Q: The target is universal stress protein UP12 from Alphaproteobacteria, and the binder is an antibody Fv.

Target sequence: MAITILLPIDLSSPASWVKPMAEAQKMLQGGGALHVVSVLPDFGMSMVGTFFKAGFEQTALHQFGETLRQWVSQNVPGSIDVKPHVLHGNIYDEILRAADELSVDVIIMAAHRPEARDYLLGPNVARVVRHAKQSVYVVRD

Starting design: VH: EVQLVESGGGLVQPGGSLRLSCAASGFIIIIYVMNWVRQAPGKGLEWVSWIHLDGSSKYYADSVKGRFTISRDNAKNSLSLQMNSLRDEDTAVYYCAREQVLGNGYVMDVWGQGTTVTVSS VL: DIQMTQSPSSVSASVGDRVTITCRASQGVNNYLAWYQQKPGKAPKFLIYAASNLQSGVPSRFSGSGSGTDFTLTISSLQPEDFATYYCLQLYSRALTFGGGTKVEIK

Here is the predicted structure of the unmutated complex.
């Protein structure tokens, strides 16, 4: 059965993707497509003195995209139809928007672990579960 | 070349304050978790704090909670550590370090040379 | 916090000796463990990530093993440049913790 999966990951946290990627591979054995998304958070800025060097945002997004492409080459088997996406903004809003725009069947995310390091997990998982139109598969450790 | 340079160390009396800075060059810190690690004279390494890409997700060692504040200025490509209510046991060399994800693990892959903080009456 | 108990605290060894350093975590840390080498007056340098993966440029006489709670760094044939202090670091929990260090000295 072919399935389209959204896999949001925090590139700075293996806990956000190690188990979810394994579950995605199981689901894709029957064919389908994988969309891997990573969200570069908005820059936290004071309204006063918020002057950026020209092109800073473009440079940051480009380097983040290179990191995501590297992640794909290292973590996604070549047999999987995968499309990486770099997004910028509010994390759960961008995940929800991507799920709708890409018409995914399921969003796979890691469960929150209070003692572990997690940025993407916890509040963002709860918000995605609450507001997603798609099925959300929360992978427990 | 990829480099971190700490500054702001010095001599301070107990109860005093000091602000450390770490300037990054050769890479953009916005896509990395950044750390402070310290080493007291003749002692081992002690992790102090990390700050996530968003600047608001951060965590501290119990020994410094409530006294130290980590911050990042992504536009200036810099990391800071505000240290208040300093104690003798805070005397150390302070390193900033870039955290990297390699394979399925974490490592602090780039370190500065360190800046020395001495808390002495 | 996860405590990292590193042993021995020091070892005296000769060039060519096999040196084994252990770290025990008070809780499971999966493979989120790194090994560092530090020479006097220098910042630490990482040797091993994810418990067992050797960083590029690190000599093959270094190896790491273990998972969960028990981890080992081995130097198969000690060289003069290996006299240094070695640390493990767990990066599993929110509070990161180093082991106490192992000083490797010339006998």
């Amino acid at each position: 059965m072919a399935i389209t999966i959204l896999l949001p990951i925090d590139l700075s946290s293996p806990a956000s993707w190690v188990k979810p990627m394994a579950e995605a591979q199981k689901m894709l054995q029957g064919g389908g497509a994988l969309h891997v998304v990573s969200v570069l958070p908005d820059f936290g800025m004071s309204m006063v003195g918020t002057f950026f060097k020209a092109g800073f945002e473009q440079t940051a997004l480009h380097q983040f995209g290179e990191t995501l492409r590297q992640w794909v080459s290292q973590n996604v088997p070549g047999s999987i139809d995968v499309k990486p996406h770099v997004l910028h903004g509010n994390i759960y809003d961008e995940i929800l928007r991507a799920a709708d725009e890409l018409s995914v069947d399921v969003i796979i995310m890691a469960a929150h672990r209070p003692e572990a390091r997690d940025y993407l997990l916890g509040p963002n998982v709860a918000r995605v579960v609450r507001h997603a139109k798609q099925s959300v598969y929360v992978v427990r450790d | 070349e990829v480099q971190l340079v700490e500054s702001g160390g010095g001599l301070v009396q107990p109860g005093g304050s000091l602000r450390l800075s770490c300037a990054a060059s050769g890479f953009i810190i916005i896509i990395y978790v950044m750390n402070w690690v310290r080493q007291a004279p003749g002692k081992g390494l002690e992790w102090v704090s990390w700050i996530h890409l968003d600047g608001s997700s951060k965590y501290y060692a119990d020994s410094v909670k409530g006294r130290f504040t980590i911050s990042r200025d992504n536009a200036k490509n810099s990391l800071s550590l505000q240290m208040n209510s300093l104690r003798d046991e805070d005397t150390a060399v302070y390193y900033c370090a870039r955290e990297q994800v390699l394979g399925n693990g974490y490592v602090m892959d780039v370190w500065g040379q360190g800046t020395t903080v001495t808390v002495s009456s | 916090d996860i405590q990292m108990t590193q042993s021995p605290s020091s070892v005296s060894a000769s060039v060519g000796d096999r040196v084994t350093i252990t770290c025990r975590a008070s809780q499971g840390v999966n493979n989120y463990l790194a090994w560092y080498q530090q020479k006097p007056g220098k910042a630490p340098k990482f040797l091993i990530y994810a418990a067992s993966n050797l960083q590029s440029g690190v000599p093959s006489r270094f190896s790491g093993s273990g998972s969960g709670t028990d981890f080992t760094l081995t130097i198969s044939s000690l060289q003069p440049e290996d006299f240094a202090t070695y640390y493990c670091l767990q990066l599993y929990s929110r509070a990161l913790t180093f082991g106490g260090g192992t000083k490797v000295e010339i006998k």

What is the site like?

A: It combines loops and helices with a little strand. Heavy-chain isoleucines rest against target F43, F56 and F64, while CDR-H3 reaches target S12 to P14 and R117. Numbering is sequential along each chain. All structures and binding outcomes here are computed, with no experiment behind them.

Q: Will the target be bound less tightly after heavy-chain I28Y + light-chain N30Y?

A: Yes, less tightly by prediction, so the start remains the running best. Heavy-chain Y28 keeps the isoleucine's contacts with target F56, T59 and Q63 and adds A60. Light-chain position 30 makes no lasting contact either way, so the contacts leave the decline unexplained.

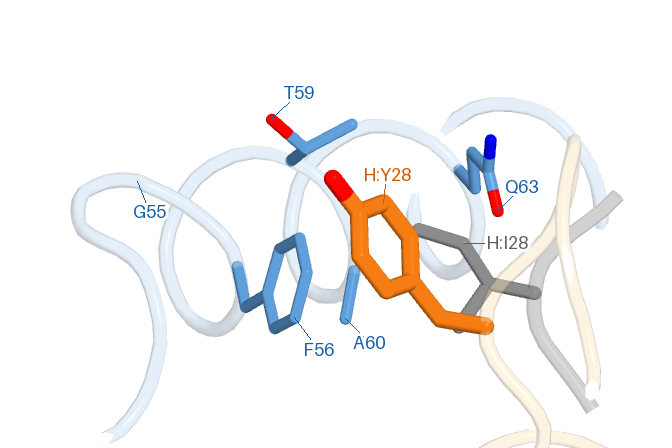
Heavy-chain I28Y, old side chain gray and new orange, with target F56, T59, A60 and Q63 in blue. Dashes in these pictures mark polar contacts in a single prediction; the text counts only contacts that most of the models share.

Q: What is the expected outcome of heavy-chain Y106F + light-chain N30R?

A: Probably diminished binding. Without its hydroxyl, heavy-chain residue 106 loses a hydrogen bond to target S13 and contact with R117. Light-chain R30 forms a salt bridge with target D141 but approaches the like-charged R113. Either substitution could be responsible.

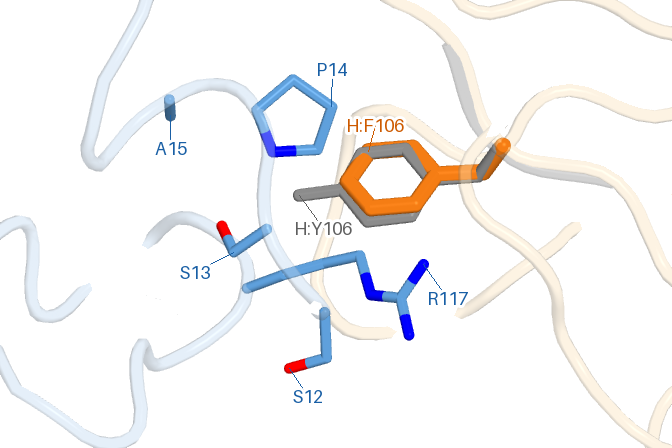
Heavy-chain Y106F beside target S13, P14 and R117.

Q: Could heavy-chain H52Y give a tighter hold?

A: Yes, the predicted hold is tighter, and this becomes the running best. The CDR-H2 histidine hydrogen-bonds to target S12 and touches Y119. Tyrosine bonds to target D10 instead and lies against D10, Y119 and L120. Its longer reach apparently outweighs a lost contact between heavy-chain I30 and target L40.

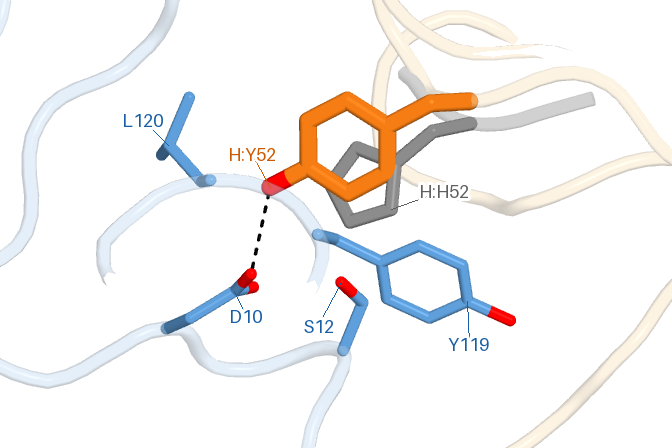
Heavy-chain H52Y among target D10, S12, Y119 and L120.

Q: Will binding be weaker after heavy-chain Y106R + light-chain L96D?

A: No, it is predicted to be tighter, and both substitutions carry forward. Heavy-chain R106 keeps the hydrogen bond to target S13, adds one to the S12 backbone, and trades P14 contact for Y119. It sits near the positive target R117, where light-chain D96 replaces nonpolar packing with a salt bridge, plausibly easing the repulsion. Heavy-chain W50 also gains contact with target R117, and light-chain Y32 with target P14 and A15, though light-chain R94 loses a backbone bond to target E115. Neither substitution can be credited alone.

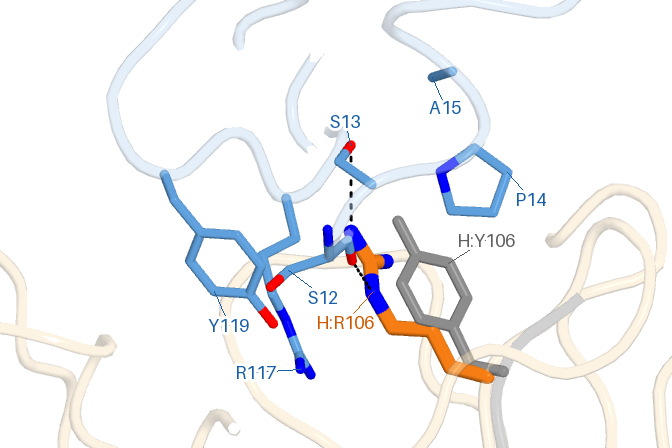
Heavy-chain Y106R with target S12, S13, R117 and Y119.

Q: What is expected from heavy-chain L53I + light-chain R94K + light-chain D96L?

A: Probably much weaker binding. Heavy-chain I53 settles against target P41 and light-chain K94 bonds to the target P114 backbone, replacing glancing contacts. However, light-chain L96 gives up the salt bridge to target R117, heavy-chain E99 loses its hydrogen bond to target Y119, and heavy-chain N104 leaves target V18. These losses may dominate.

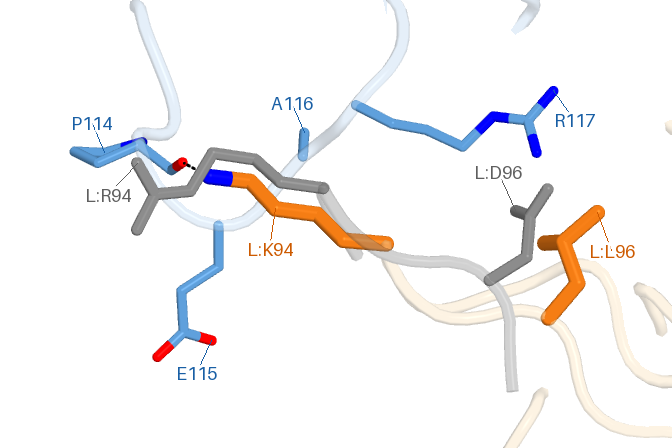
Light-chain R94K + D96L near target P114 through R117.

Q: Could heavy-chain W50L + G103K tighten the hold?

A: No, the prediction is far worse, with no reliable placement of the binder. In the running best, heavy-chain W50 lies against target R117 and Y119, and heavy-chain G103 grazes target W17. Removing the broad ring or crowding the glycine's position might be costly.

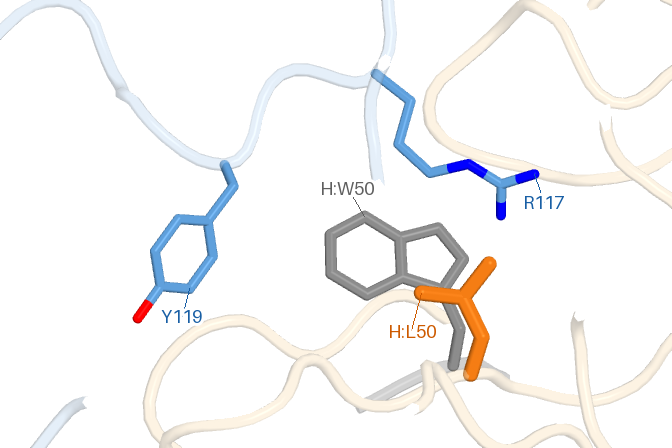
Heavy-chain W50L beside target R117 and Y119.

Q: Will the target be held less tightly after heavy-chain Y52H + heavy-chain N104G + light-chain D96L?

A: Yes, far less tightly by prediction. This candidate removes side chains that engage target D10, V18 and R117, respectively. Its modelled arrangement is too uncertain to show which loss matters most.

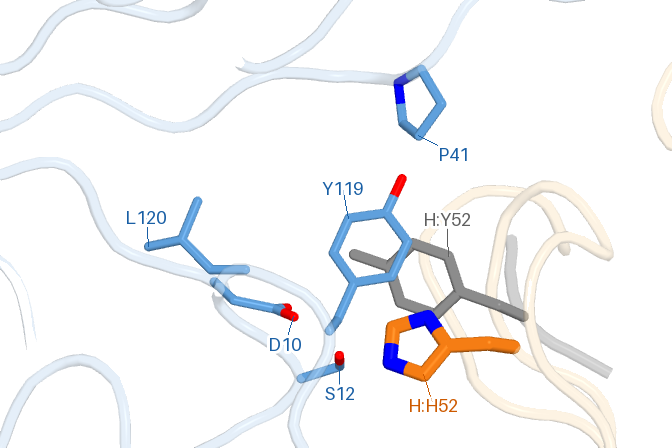
Heavy-chain Y52H with target D10, S12, Y119 and L120.

Q: What is the expected outcome of heavy-chain V101L?

A: Probably greatly diminished binding. This CDR-H3 valine nestles against target S12, P14 and W17. Leucine touches target L11 and P14 instead, and heavy-chain N104 loses target V18. The space seems to suit the shorter side chain.

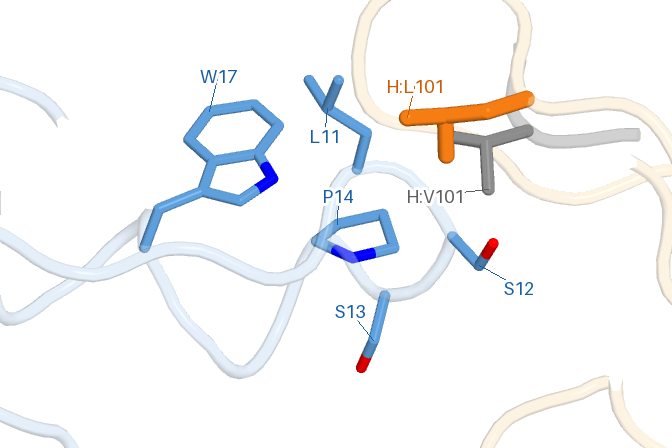
Heavy-chain V101L among target L11, S12, P14 and W17.

Q: Could heavy-chain Y52H + light-chain Y32D give a firmer grip?

A: No, the modelled grip is looser. Histidine still hydrogen-bonds to target D10 and adds S12, but light-chain D32 loses the tyrosine's contacts with target P14 and A15. Target Y119 also parts from heavy-chain V33, W50 and E99, so the cost may be spread across the site.

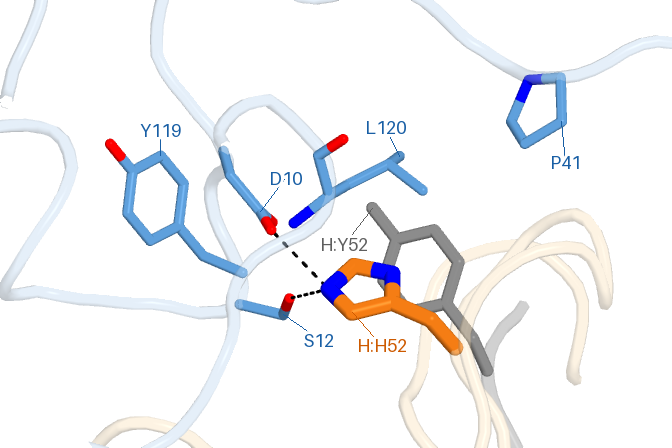
Heavy-chain Y52H near target D10, S12, P41 and Y119.

Q: Will binding weaken with heavy-chain E99F + light-chain Y92Q?

A: Yes, it is predicted to weaken sharply, and no dependable complex emerges. In the running best, heavy-chain E99 pairs with target R117 and bonds to Y119, while light-chain Y92 bonds to target R113 and touches A116. Phenylalanine cannot supply the glutamate's polar interactions, though either substitution may contribute.

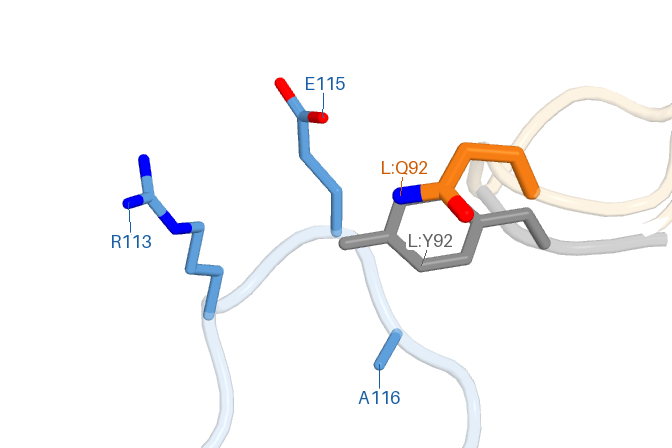
Light-chain Y92Q beside target R113, E115 and A116.

Q: What is expected from heavy-chain I31F + heavy-chain R106I + light-chain Y92D?

A: Probably reduced binding. Heavy-chain F31 adds packing with target L40 and A60, and light-chain D92 turns a hydrogen bond to target R113 into a salt bridge. But heavy-chain I106 touches only target P14, and losing the arginine's bonds to target S12 and S13 may outweigh those gains.

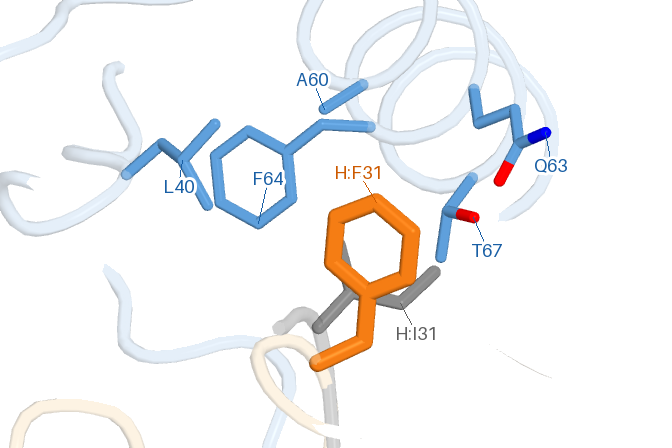
Heavy-chain I31F among target L40, A60, Q63 and F64.

Q: Could light-chain R94L strengthen the hold?

A: No, a looser hold is predicted. The CDR-L3 arginine only brushes target P114 through R117. Leucine rests on target R117, but heavy-chain E99 loses its bond to target Y119, suggesting that the new packing disturbs the neighbouring polar network.

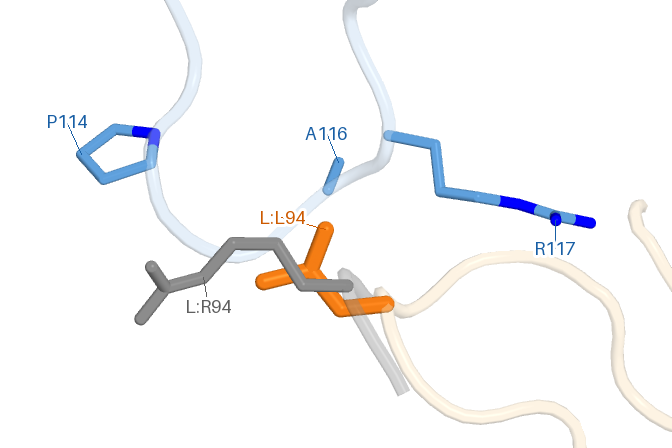
Light-chain R94L with target P114, A116 and R117.

Q: Will the target be bound less tightly after heavy-chain I31M + S57Y + N104W?

A: Yes, much less tightly by prediction. Methionine keeps contact with target Q63 and F64, and tryptophan with target V18. The new tyrosine covers target Y119 and P123, where serine only grazes Y119, while heavy-chain Y52 loses target L120. These changes hardly explain so large a drop.

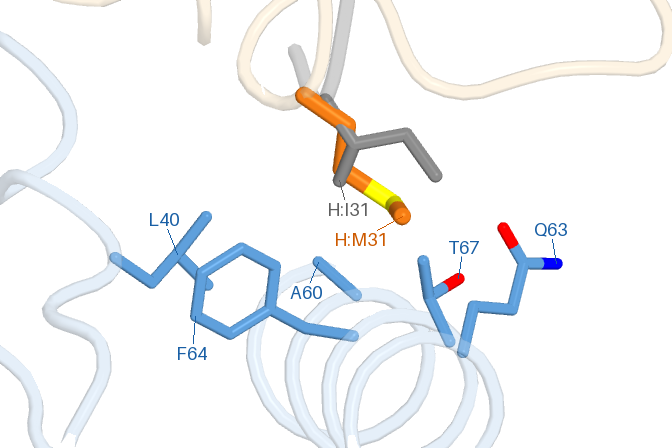
Heavy-chain I31M near target L40, Q63 and F64.

Q: What is the expected outcome of heavy-chain S56D + heavy-chain G105A + light-chain R94S?

A: Probably improved binding, making this the running best. All three positions are marginal contacts beforehand. Afterwards, heavy-chain D56 has no stable target partner, heavy-chain A105 skims target P14, and light-chain S94 skims target R117. Heavy-chain D54 gains target L120, while light-chain Y32 loses its bond to target A15. The contacts offer no clear cause.

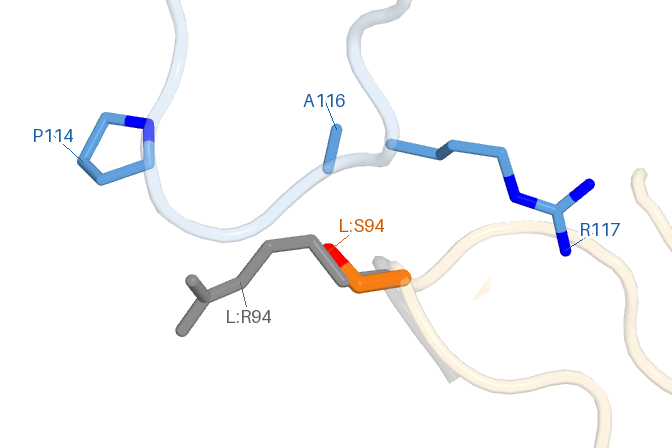
Light-chain R94S beside target P114, A116 and R117.

Q: Could heavy-chain V33I give a tighter hold?

A: No, the predicted hold is far looser. This CDR-H1 residue keeps target Y119 and adds S12, but heavy-chain Y52 and D54 both lose target L120, and heavy-chain E99 loses its bond to target Y119. The extra carbon seems to push neighbouring contacts apart.

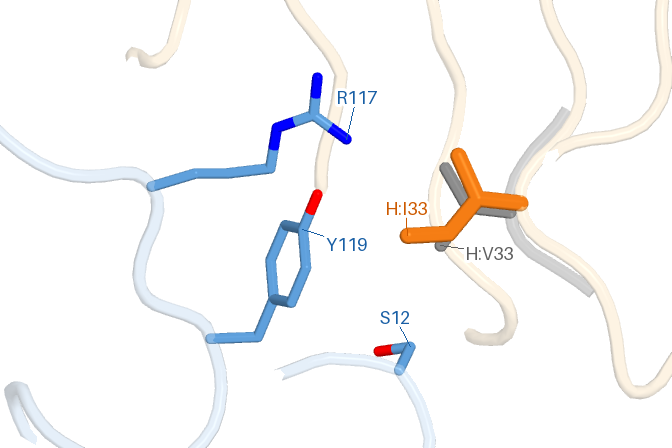
Heavy-chain V33I with target S12, R117 and Y119.

Q: Which design is best overall?

A: The one carrying heavy-chain H52Y + S56D + G105A + Y106R and light-chain R94S + L96D. It is predicted to bind far better than the start, with a confidently modelled interface.

Final design: VH: EVQLVESGGGLVQPGGSLRLSCAASGFIIIIYVMNWVRQAPGKGLEWVSWIYLDGDSKYYADSVKGRFTISRDNAKNSLSLQMNSLRDEDTAVYYCAREQVLGNARVMDVWGQGTTVTVSS VL: DIQMTQSPSSVSASVGDRVTITCRASQGVNNYLAWYQQKPGKAPKFLIYAASNLQSGVPSRFSGSGSGTDFTLTISSLQPEDFATYYCLQLYSSADTFGGGTKVEIK

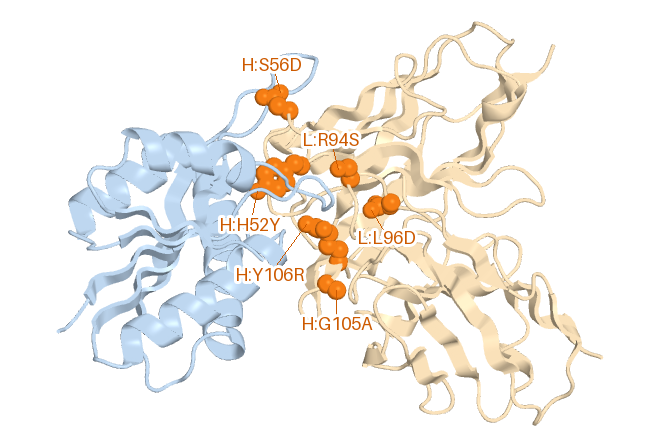
The whole final complex, target pale blue and binder pale orange, with side chains that differ from the start as orange spheres.

Q: What does this target want from a binder?

A: The predictions favor acidic partners for target R117 at heavy-chain 99 and light-chain 96, with tryptophan at heavy-chain 50 against target R117 and Y119. They favor long hydrogen-bonding side chains along the target's D10 to S13 loop: tyrosine at heavy-chain 52 and, alongside light-chain D96, arginine at heavy-chain 106. Light-chain Y32 and Y92 meet target P14 and R113, while heavy-chain I28, I30 and I31 cover the largely nonpolar patch around target F56, A60 and F64.

They disfavor enlarging heavy-chain V33 or V101, or placing leucine at light-chain 94. Combined substitutions that strip partners from target S13 or R117 also fare poorly. Extra packing does not improve predicted binding when it comes at the cost of the bond between heavy-chain E99 and target Y119.